Mutations in a minibinder against a Shewanella GNAT family N-acetyltransferase

The target was a GNAT family N-acetyltransferase from an unclassified Shewanella.

Target sequence: MKTQLATDRLSIAIMTLDDADLLYALDQNPDVMKYINGGKPTSKSDIEHISIPRLASYLTPSKGWGFWKVFEKRELDTVDRRDNFVGWILIRPMGFFSETPEFNNLEIGWRFKQSAWGKGYATESAKAVIKLLVEEQPIIERFTAIADKDNLGSIKIMKKIGMEFICQQFHSDVNGKTEVVIYSLKVNH

Starting binder sequence: MKFRVSYKVYRKFSFKDRIIYYLIVIFGHFDGEFFYKFYRSAAIYLLKNNPDFRRYFLNRRDFKDG

Co-folded model of the target and the binder:
Amino acid sequence: MKTQLATDRLSIAIMTLDDADLLYALDQNPDVMKYINGGKPTSKSDIEHISIPRLASYLTPSKGWGFWKVFEKRELDTVDRRDNFVGWILIRPMGFFSETPEFNNLEIGWRFKQSAWGKGYATESAKAVIKLLVEEQPIIERFTAIADKDNLGSIKIMKKIGMEFICQQFHSDVNGKTEVVIYSLKVNH
Amino acid sequence: MKFRVSYKVYRKFSFKDRIIYYLIVIFGHFDGEFFYKFYRSAAIYLLKNNPDFRRYFLNRRDFKDG
């Protein structure tokens, strides 16, 4: 399974457990975190002690499961990779932490720096990652995305990559009760 | 906050998994690369191999990642 790819504007690769600095950099903006935890920045401690072990539990480069880190292509190489980092694409089995994970139905998610919004980067990178996965793995039948019903930006991305609405339902977590929408993309092999 | 479970859930763990859980609790208190590596390895093990530990965190975490 290829673990890196490029588009015209973007360089994309699966994260490793040494990429905590990228996760931290992304989660400092309250506007980015608005529909995740109500706008609270994620501390370095929470990245290292929760986010990294959680990623490690499903990170499977041979299957393309993980965070796909997204970089702008630039004319000059930078010393600090965080300067070109714009966001990530999540790929993992739907319901991975549940009693009934679905290995032919992959969850897809995204989170991008605010400076990268409005450039079509999430759509471009999501389509590229989906294309790579589908080309290399015949077992994949669907992709599923979930977002807060009020997260119109994320829902626009779902529609732009060709997903269709499935349902709206309540979702409870430690931050309270929210309504989410579920979109799905059926894969044609 | 670190990976902590209620006593009701903890009681369901095997003896081995209880020992591993205590490594999470103990090493999560300390700073430094040495303690973090043991904390991380123990957390990964329980997330992969203990359904009660994994399920306890389901409602907190799928939402945060995506």
């Amino acid at each position: 399974m290829k673990t890196q790819l490029a588009t015209d504007r973007l360089s994309i690769a699966i994260m490793t457990l040494d990429d905590a600095d990228l996760l931290y950099a992304l989660d400092q903006n309250p506007d980015v975190m608005k529909y995740i935890n109500g706008g609270k920045p994620t501390s370095k401690s929470d990245i290292e002690h929760i986010s990294i072990p959680r990623l490690a539990s499903y990170l499977t480069p041979s299957k393309g499961w993980g965070f796909w880190k997204v970089f702008e292509k630039r004319e000059l190489d930078t010393v600090d990779r965080r300067d070109n980092f714009v966001g990530w694409i999540l790929i993992r089995p739907m319901g991975f932490f549940s009693e009934t994970p679905e290995f032919n139905n992959l969850e897809i998610g995204w989170r991008f720096k605010q400076s990268a919004w409005g450039k079509g980067y999430a759509t471009e990178s999501a389509k590229a990652v989906i294309k790579l996965l589908v080309e290399e793995q015949p077992i994949i039948e669907r992709f599923t995305a979930i977002a807060d019903k009020d997260n119109l930006g994320s829902i626009k991305i779902m529609k732009k990559i060709g997903m269709e609405f499935i349902c709206q339902q309540f979702h409870s977590d430690v931050n309270g009760k929210t309504e989410v929408v579920i979109y799905s993309l059926k894969v044609n092999h | 906050m670190k990976f902590r479970v209620s006593y009701k859930v903890y009681r369901k763990f095997s003896f081995k998994d209880r020992i591993i859980y205590y490594l999470i609790v103990i090493f999560g208190h300390f700073d430094g690369e040495f303690f973090y590596k043991f904390y991380r390895s123990a957390a990964i093990y329980l997330l992969k191999n203990n359904p009660d530990f994994r399920r306890y965190f389901l409602n907190r975490r799928d939402f945060k990642d995506g």

All structures and outcomes here reflect how a computer model saw the interface, and none was measured in a laboratory.

The first candidate carried the binder mutations Leu58→Tyr and Arg61→Gln. Leu58 had rested on target Phe97 and Ser98, while Arg61 had no lasting contact. Computed binding held about level, and the starting design was kept. Tyr58 still met Phe97 and Gln61 found no partner, so little changed at the interface.

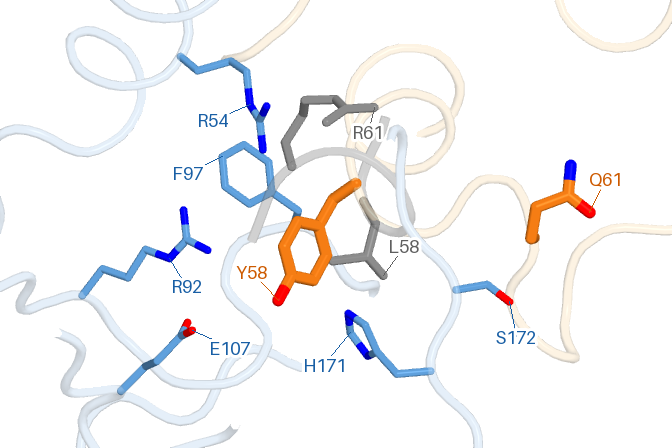
Leu58→Tyr and Arg61→Gln with target Arg54, Arg92, Phe97 and Glu107, old side chains in gray (overlaid on the new pose), new ones in orange and target residues in blue. The close-ups each come from a single predicted structure, whose polar contacts are dashed; a bond that most other predictions lack is treated as absent in the text.

Tyr39→Phe and Arg54→His came next. Tyr39 had lain against target His49 and hydrogen-bonded to its backbone, and binder Arg54 had leaned on target Phe97. The pair was predicted to weaken binding sharply. No reliable pose emerged, though losing the tyrosine hydroxyl or arginine's long reach could have contributed.

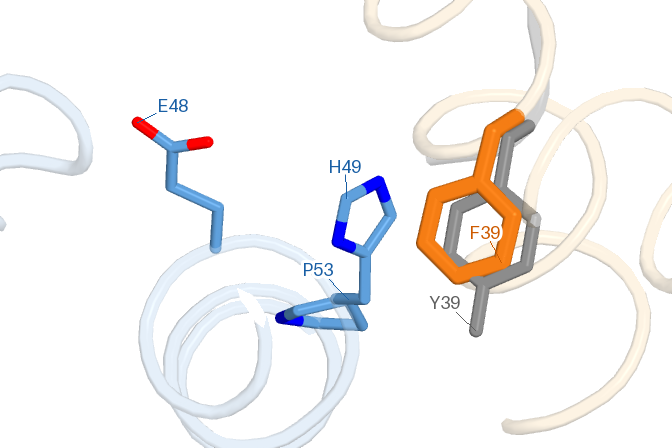
Tyr39→Phe beside target Glu48, His49 and Pro53.

Lys2→Ser and Phe63→Ile replaced a lysine lying against target His49 and a loop phenylalanine with no consistent partner. Computed binding fell steeply. The binder could not be placed with confidence, but serine may have been too short to cover the histidine.

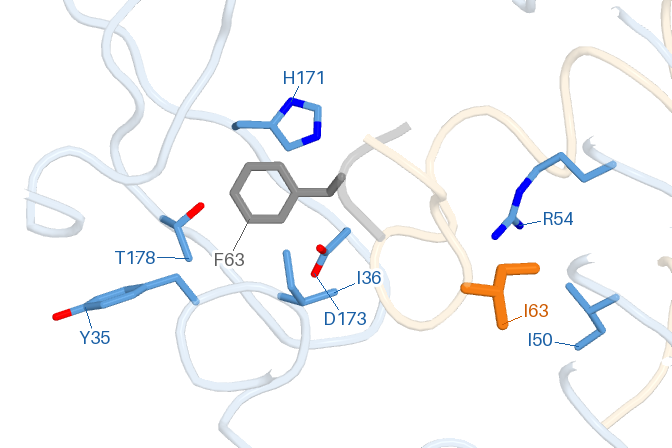
Phe63→Ile, overlaid on the earlier pose, with target Ile36, Ile50, Arg54 and His171.

Another candidate combined Ile44→Thr, Arg54→Glu and Phe63→Tyr. Ile44 had touched target Pro53 and Ala56, binder Arg54 had met target Phe97, and Phe63 had no regular contact. Computed binding went down. The pose was uncertain; possible causes included a polar group on a nonpolar patch and a reversed charge near target Glu99.

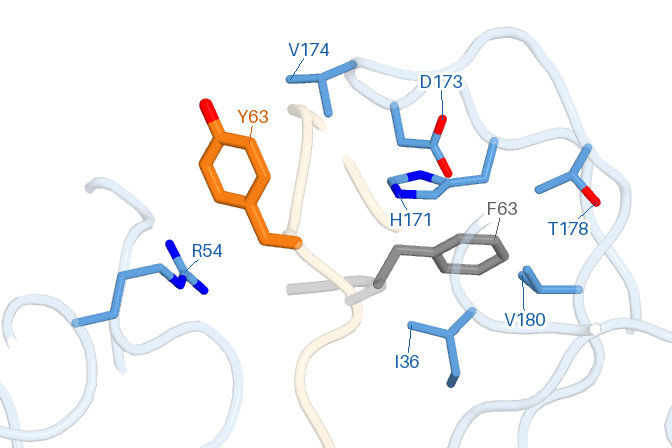
Phe63→Tyr with target Ile36, Arg54, His171 and Asp173.

Lys2→Ser was then joined by Arg55→Asn and Phe63→Leu. Lys2 had covered target His49, Arg55 had formed a salt bridge with target Glu99, and Phe63 lacked a fixed partner. A large weakening of binding was predicted. No dependable pose resulted, although neutral asparagine could not have preserved the salt bridge.

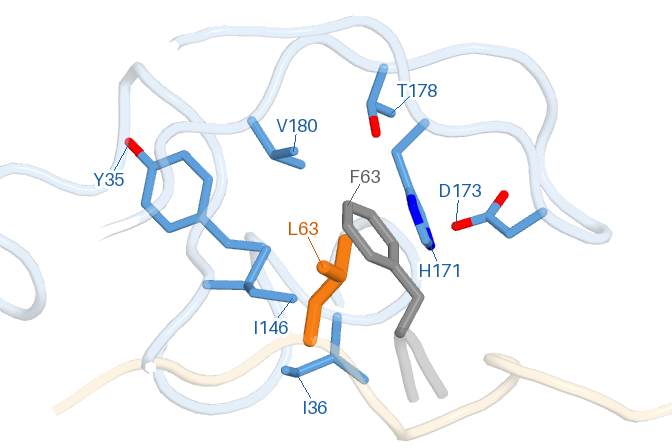
Phe63→Leu with target Tyr35, Ile36, Ile146 and His171.

Ile44→Val trimmed the helix residue on target Pro53 and Ala56, while Gly66→Arg replaced a terminal glycine that grazed target Ile36, Arg111 and Ile146. Computed binding went up greatly, making this the best design so far. Val44 kept both contacts and added target Ser57. Arg66 lay against target Ile146 and formed a salt bridge with Glu107, despite the like charge of nearby Arg92. Elsewhere, binder Arg40, Phe57 and Leu58 reached target Leu17, Ile50 and Arg54, respectively, while binder Met1 lost its backbone hydrogen bond to target Asp46. The new ion pair plausibly anchored the tail, but neither mutation was tested alone.

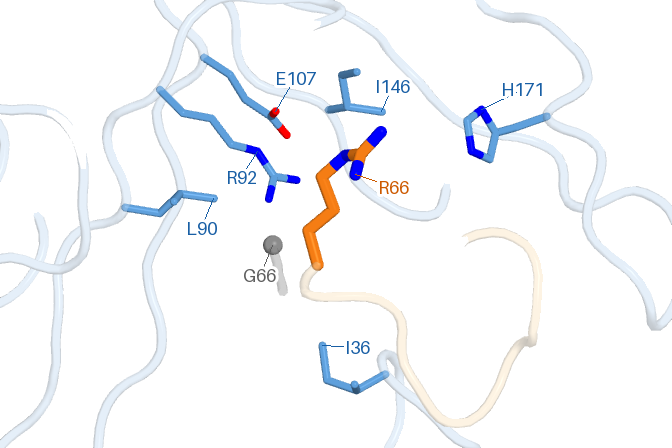
Gly66→Arg with target Arg92, Glu107 and Ile146.

On this new background, Arg55→Ile was paired with Phe63→Val. Arg55 now only brushed target Glu99, whereas Phe63 contacted target Ile50 and Arg54. The mutations were predicted to weaken binding. Ile55 had no stable partner, and Val63 met target Asp46 and Ile50, keeping a backbone hydrogen bond to target Arg54 but no longer packing against it. Losing the aromatic ring or the charge near Glu99 may have mattered.

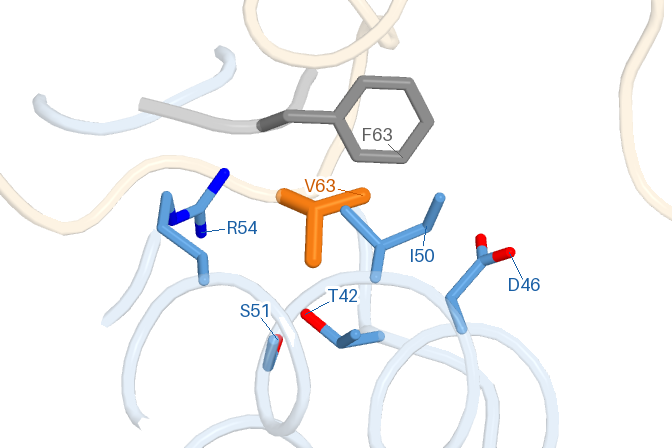
Phe63→Val with target Asp46, Ile50 and Arg54.

Lys48→Gln and Asn59→Gln altered residues that had rested on target Ser57 and skimmed target Val174, respectively. Computed binding was essentially unchanged, and neither mutation was kept. Gln48 hydrogen-bonded to the Ser57 backbone, and Gln59 made a backbone-to-backbone hydrogen bond with Val174. Such bonds may add little when they merely replace bonds to water.

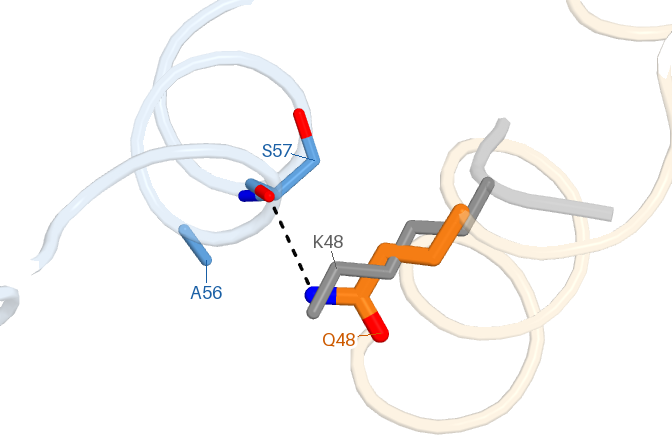
Lys48→Gln beside target Ala56 and Ser57.

The next candidate carried Arg55→Ile, Asn59→Gln and Arg60→Asn. Arg55 had been in faint contact with target Glu99, and the other two with target Val174. Computed binding declined. Gln59 settled against Val174, but Ile55 and Asn60 made only glancing contacts, and binder Asp65 lost its salt bridge to target Arg92. That loss, or removing two positive charges near acidic target loops, could explain the decline.

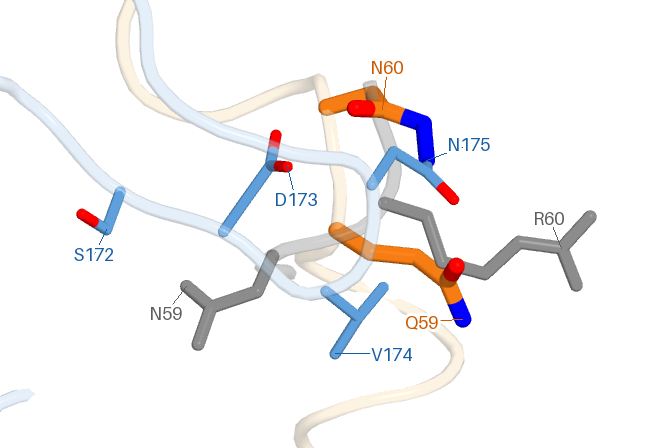
Asn59→Gln and Arg60→Asn along target Ser172, Asp173, Val174 and Asn175.

Arg40→Phe, Leu58→Asp and Asn59→Gln were tried together. Arg40 had touched target Leu17 and Pro53, Leu58 had touched target Arg54 and Phe97, and Asn59 had grazed target Val174. The combination was predicted to strengthen binding and became the best design so far. Phe40 covered target Ile52, Pro53 and Ala56, a nonpolar patch that probably suited a ring better than a charge. Asp58 stayed on Phe97, and Gln59 brushed target Ser172 and Asp173. Binder Arg61 engaged Asp173 and binder Met1 regained its hydrogen bond, although a few contacts were lost, including binder Val44 with Ala56. The gain could not be assigned to one mutation.

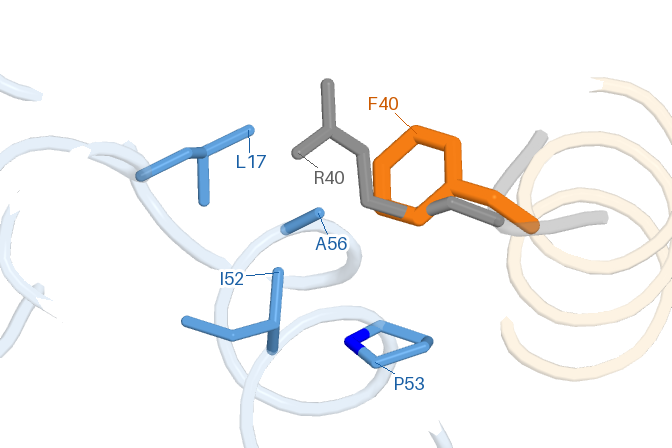
Arg40→Phe with target Leu17, Ile52, Pro53 and Ala56.

Ala43→Val and Arg61→Gln were made on that design. Ala43 had scarcely reached target Pro53, while Arg61 lay against target Asp173 and shared a backbone hydrogen bond with it. Computed binding dropped markedly. Val43 met Pro53, but Gln61 barely reached Asp173, and binder Met1 and Phe63 lost backbone hydrogen bonds. Arg61 may have become more important once it had a partner, or valine may have crowded the helix.

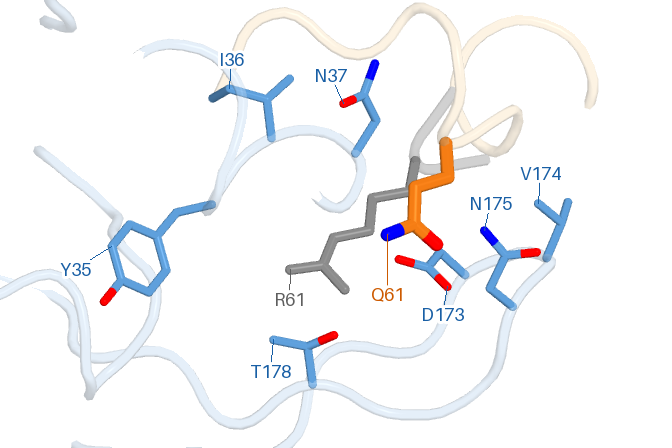
Arg61→Gln with target Ile36, Asp173 and Val174.

Phe40→Met, Arg54→Tyr and Asp62→Leu changed the ring on target Ile52, Pro53 and Ala56, the arginine on target Phe97, and an aspartate just touching target Asn175. Binding was predicted to weaken greatly. With no trustworthy pose the cause remained unclear, though both earlier replacements of binder Arg54 had also left the pose uncertain.

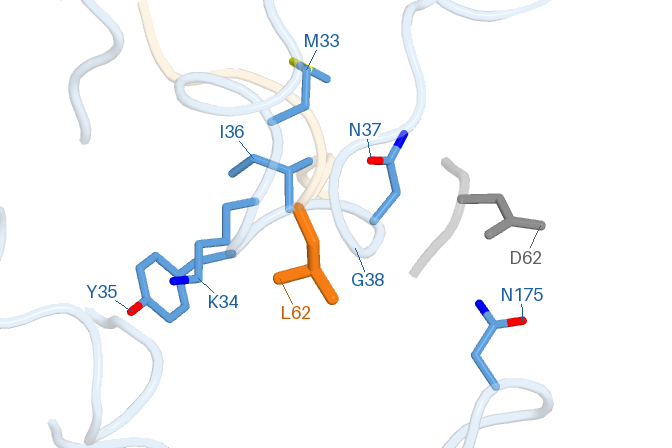
Asp62→Leu, overlaid on the earlier pose, with target Tyr35, Ile36, Asn37 and Asn175.

Lys48→Gln, Arg55→Ile and Arg61→Gln replaced the residues contacting target Ser57, Glu99 and Asp173, respectively, with Arg55 again in a salt bridge. Computed binding went far down. The model found no convincing placement, perhaps because three positive charges had gone, two of them beside acidic partners.

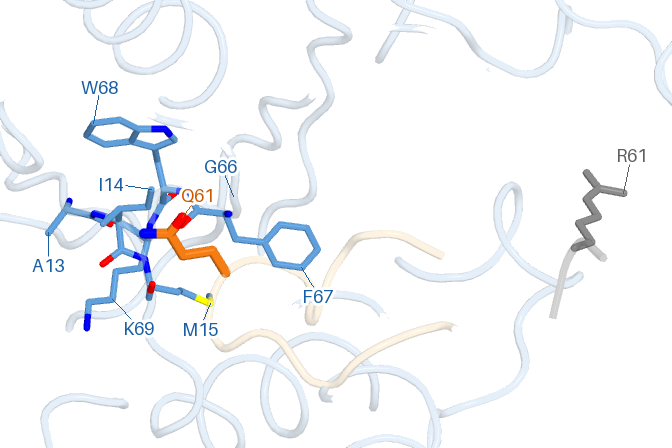
Arg61→Gln, overlaid on the earlier pose, with target Met15, Phe67 and Trp68.

Arg55→Ile and Arg61→Gln, at the contacts with target Glu99 and Asp173, were also combined with Asp62→Gly, at the light contact with target Asn175. Weaker binding was predicted. The pose shifted: Ile55 touched target Ser98 and Glu99 without a salt bridge, Gln61 moved to target Ile50, and Gly62 skimmed target Ile36. Lost charge pairing and a more flexible loop were both plausible causes.

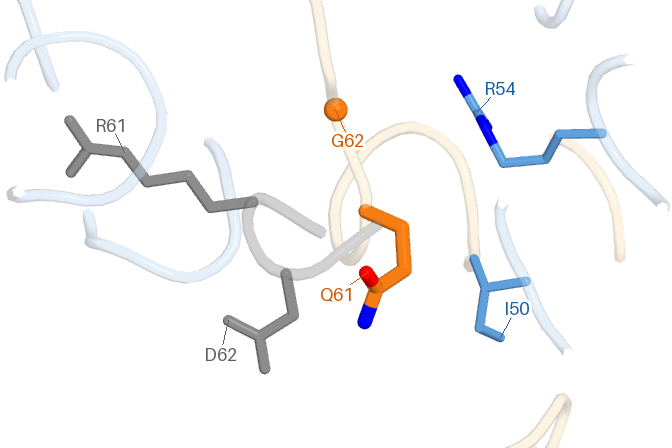
Arg61→Gln and Asp62→Gly, with the old binder overlaid on the new pose, near target Ile50 and Arg54.

In another candidate, Leu47→Phe altered a contact with target Ser57, while Arg55→Gln and Arg66→Tyr replaced the salt-bridge partners of target Glu99 and Glu107. Computed binding decreased substantially. Phe47 reached target Pro53 and Arg54, Tyr66 lay on target Glu107 and Ile146, and Gln55 had no persistent contact. The added packing apparently did not make up for two lost ion pairs.

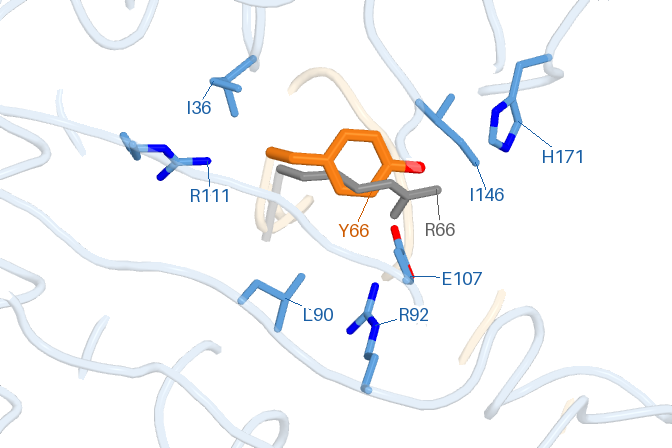
Arg66→Tyr with target Arg92, Glu107 and Ile146.

Lys2→His and Tyr36→Met changed two residues resting on target His49; Tyr36 had also touched target Glu48 and hydrogen-bonded to its backbone. The pair was predicted to weaken binding considerably. Both new side chains kept the packing contacts, but Met36 lacked the hydrogen bond. The missing hydroxyl was one likely cause and the loss of lysine's charge another.

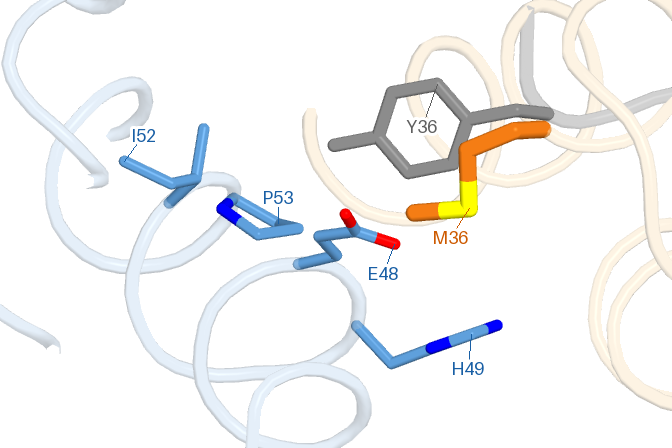
Tyr36→Met with target Glu48, His49, Ile52 and Pro53.

The best design overall carried Arg40→Phe, Ile44→Val, Leu58→Asp, Asn59→Gln and Gly66→Arg. Its computed binding was far above that of the starting design, and its interface was modelled with confidence.

Final binder sequence: MKFRVSYKVYRKFSFKDRIIYYLIVIFGHFDGEFFYKFYFSAAVYLLKNNPDFRRYFDQRRDFKDR

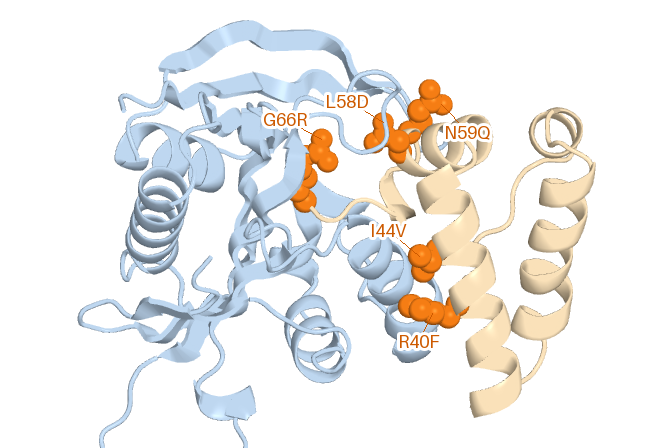
The final complex, with the target in pale blue, the binder in pale orange and side chains differing from the start as orange spheres.

Because mutations always came in groups, the preferences at single positions were inferences. Along the target helix spanning Glu48 to Ser57, the predictions favored binder Tyr36 and Tyr39 for backbone hydrogen bonds, Lys2 against target His49, and nonpolar Phe40 and Val44 around target Pro53. They also favored binder Phe63 on target Ile50 and binder Arg54 on target Phe97. Charge pairing appeared to carry much of the rest, with binder Arg55, Arg61 and Arg66 facing target Glu99, Asp173 and Glu107, and binder Asp65 bridging target Arg54 and Arg92. Binder positions 48, 58 and 59 seemed more tolerant. The predictions argued against removing the two tyrosine hydroxyls, replacing Lys2 or Phe63, or exchanging those binder arginines for other side chains once they had partners.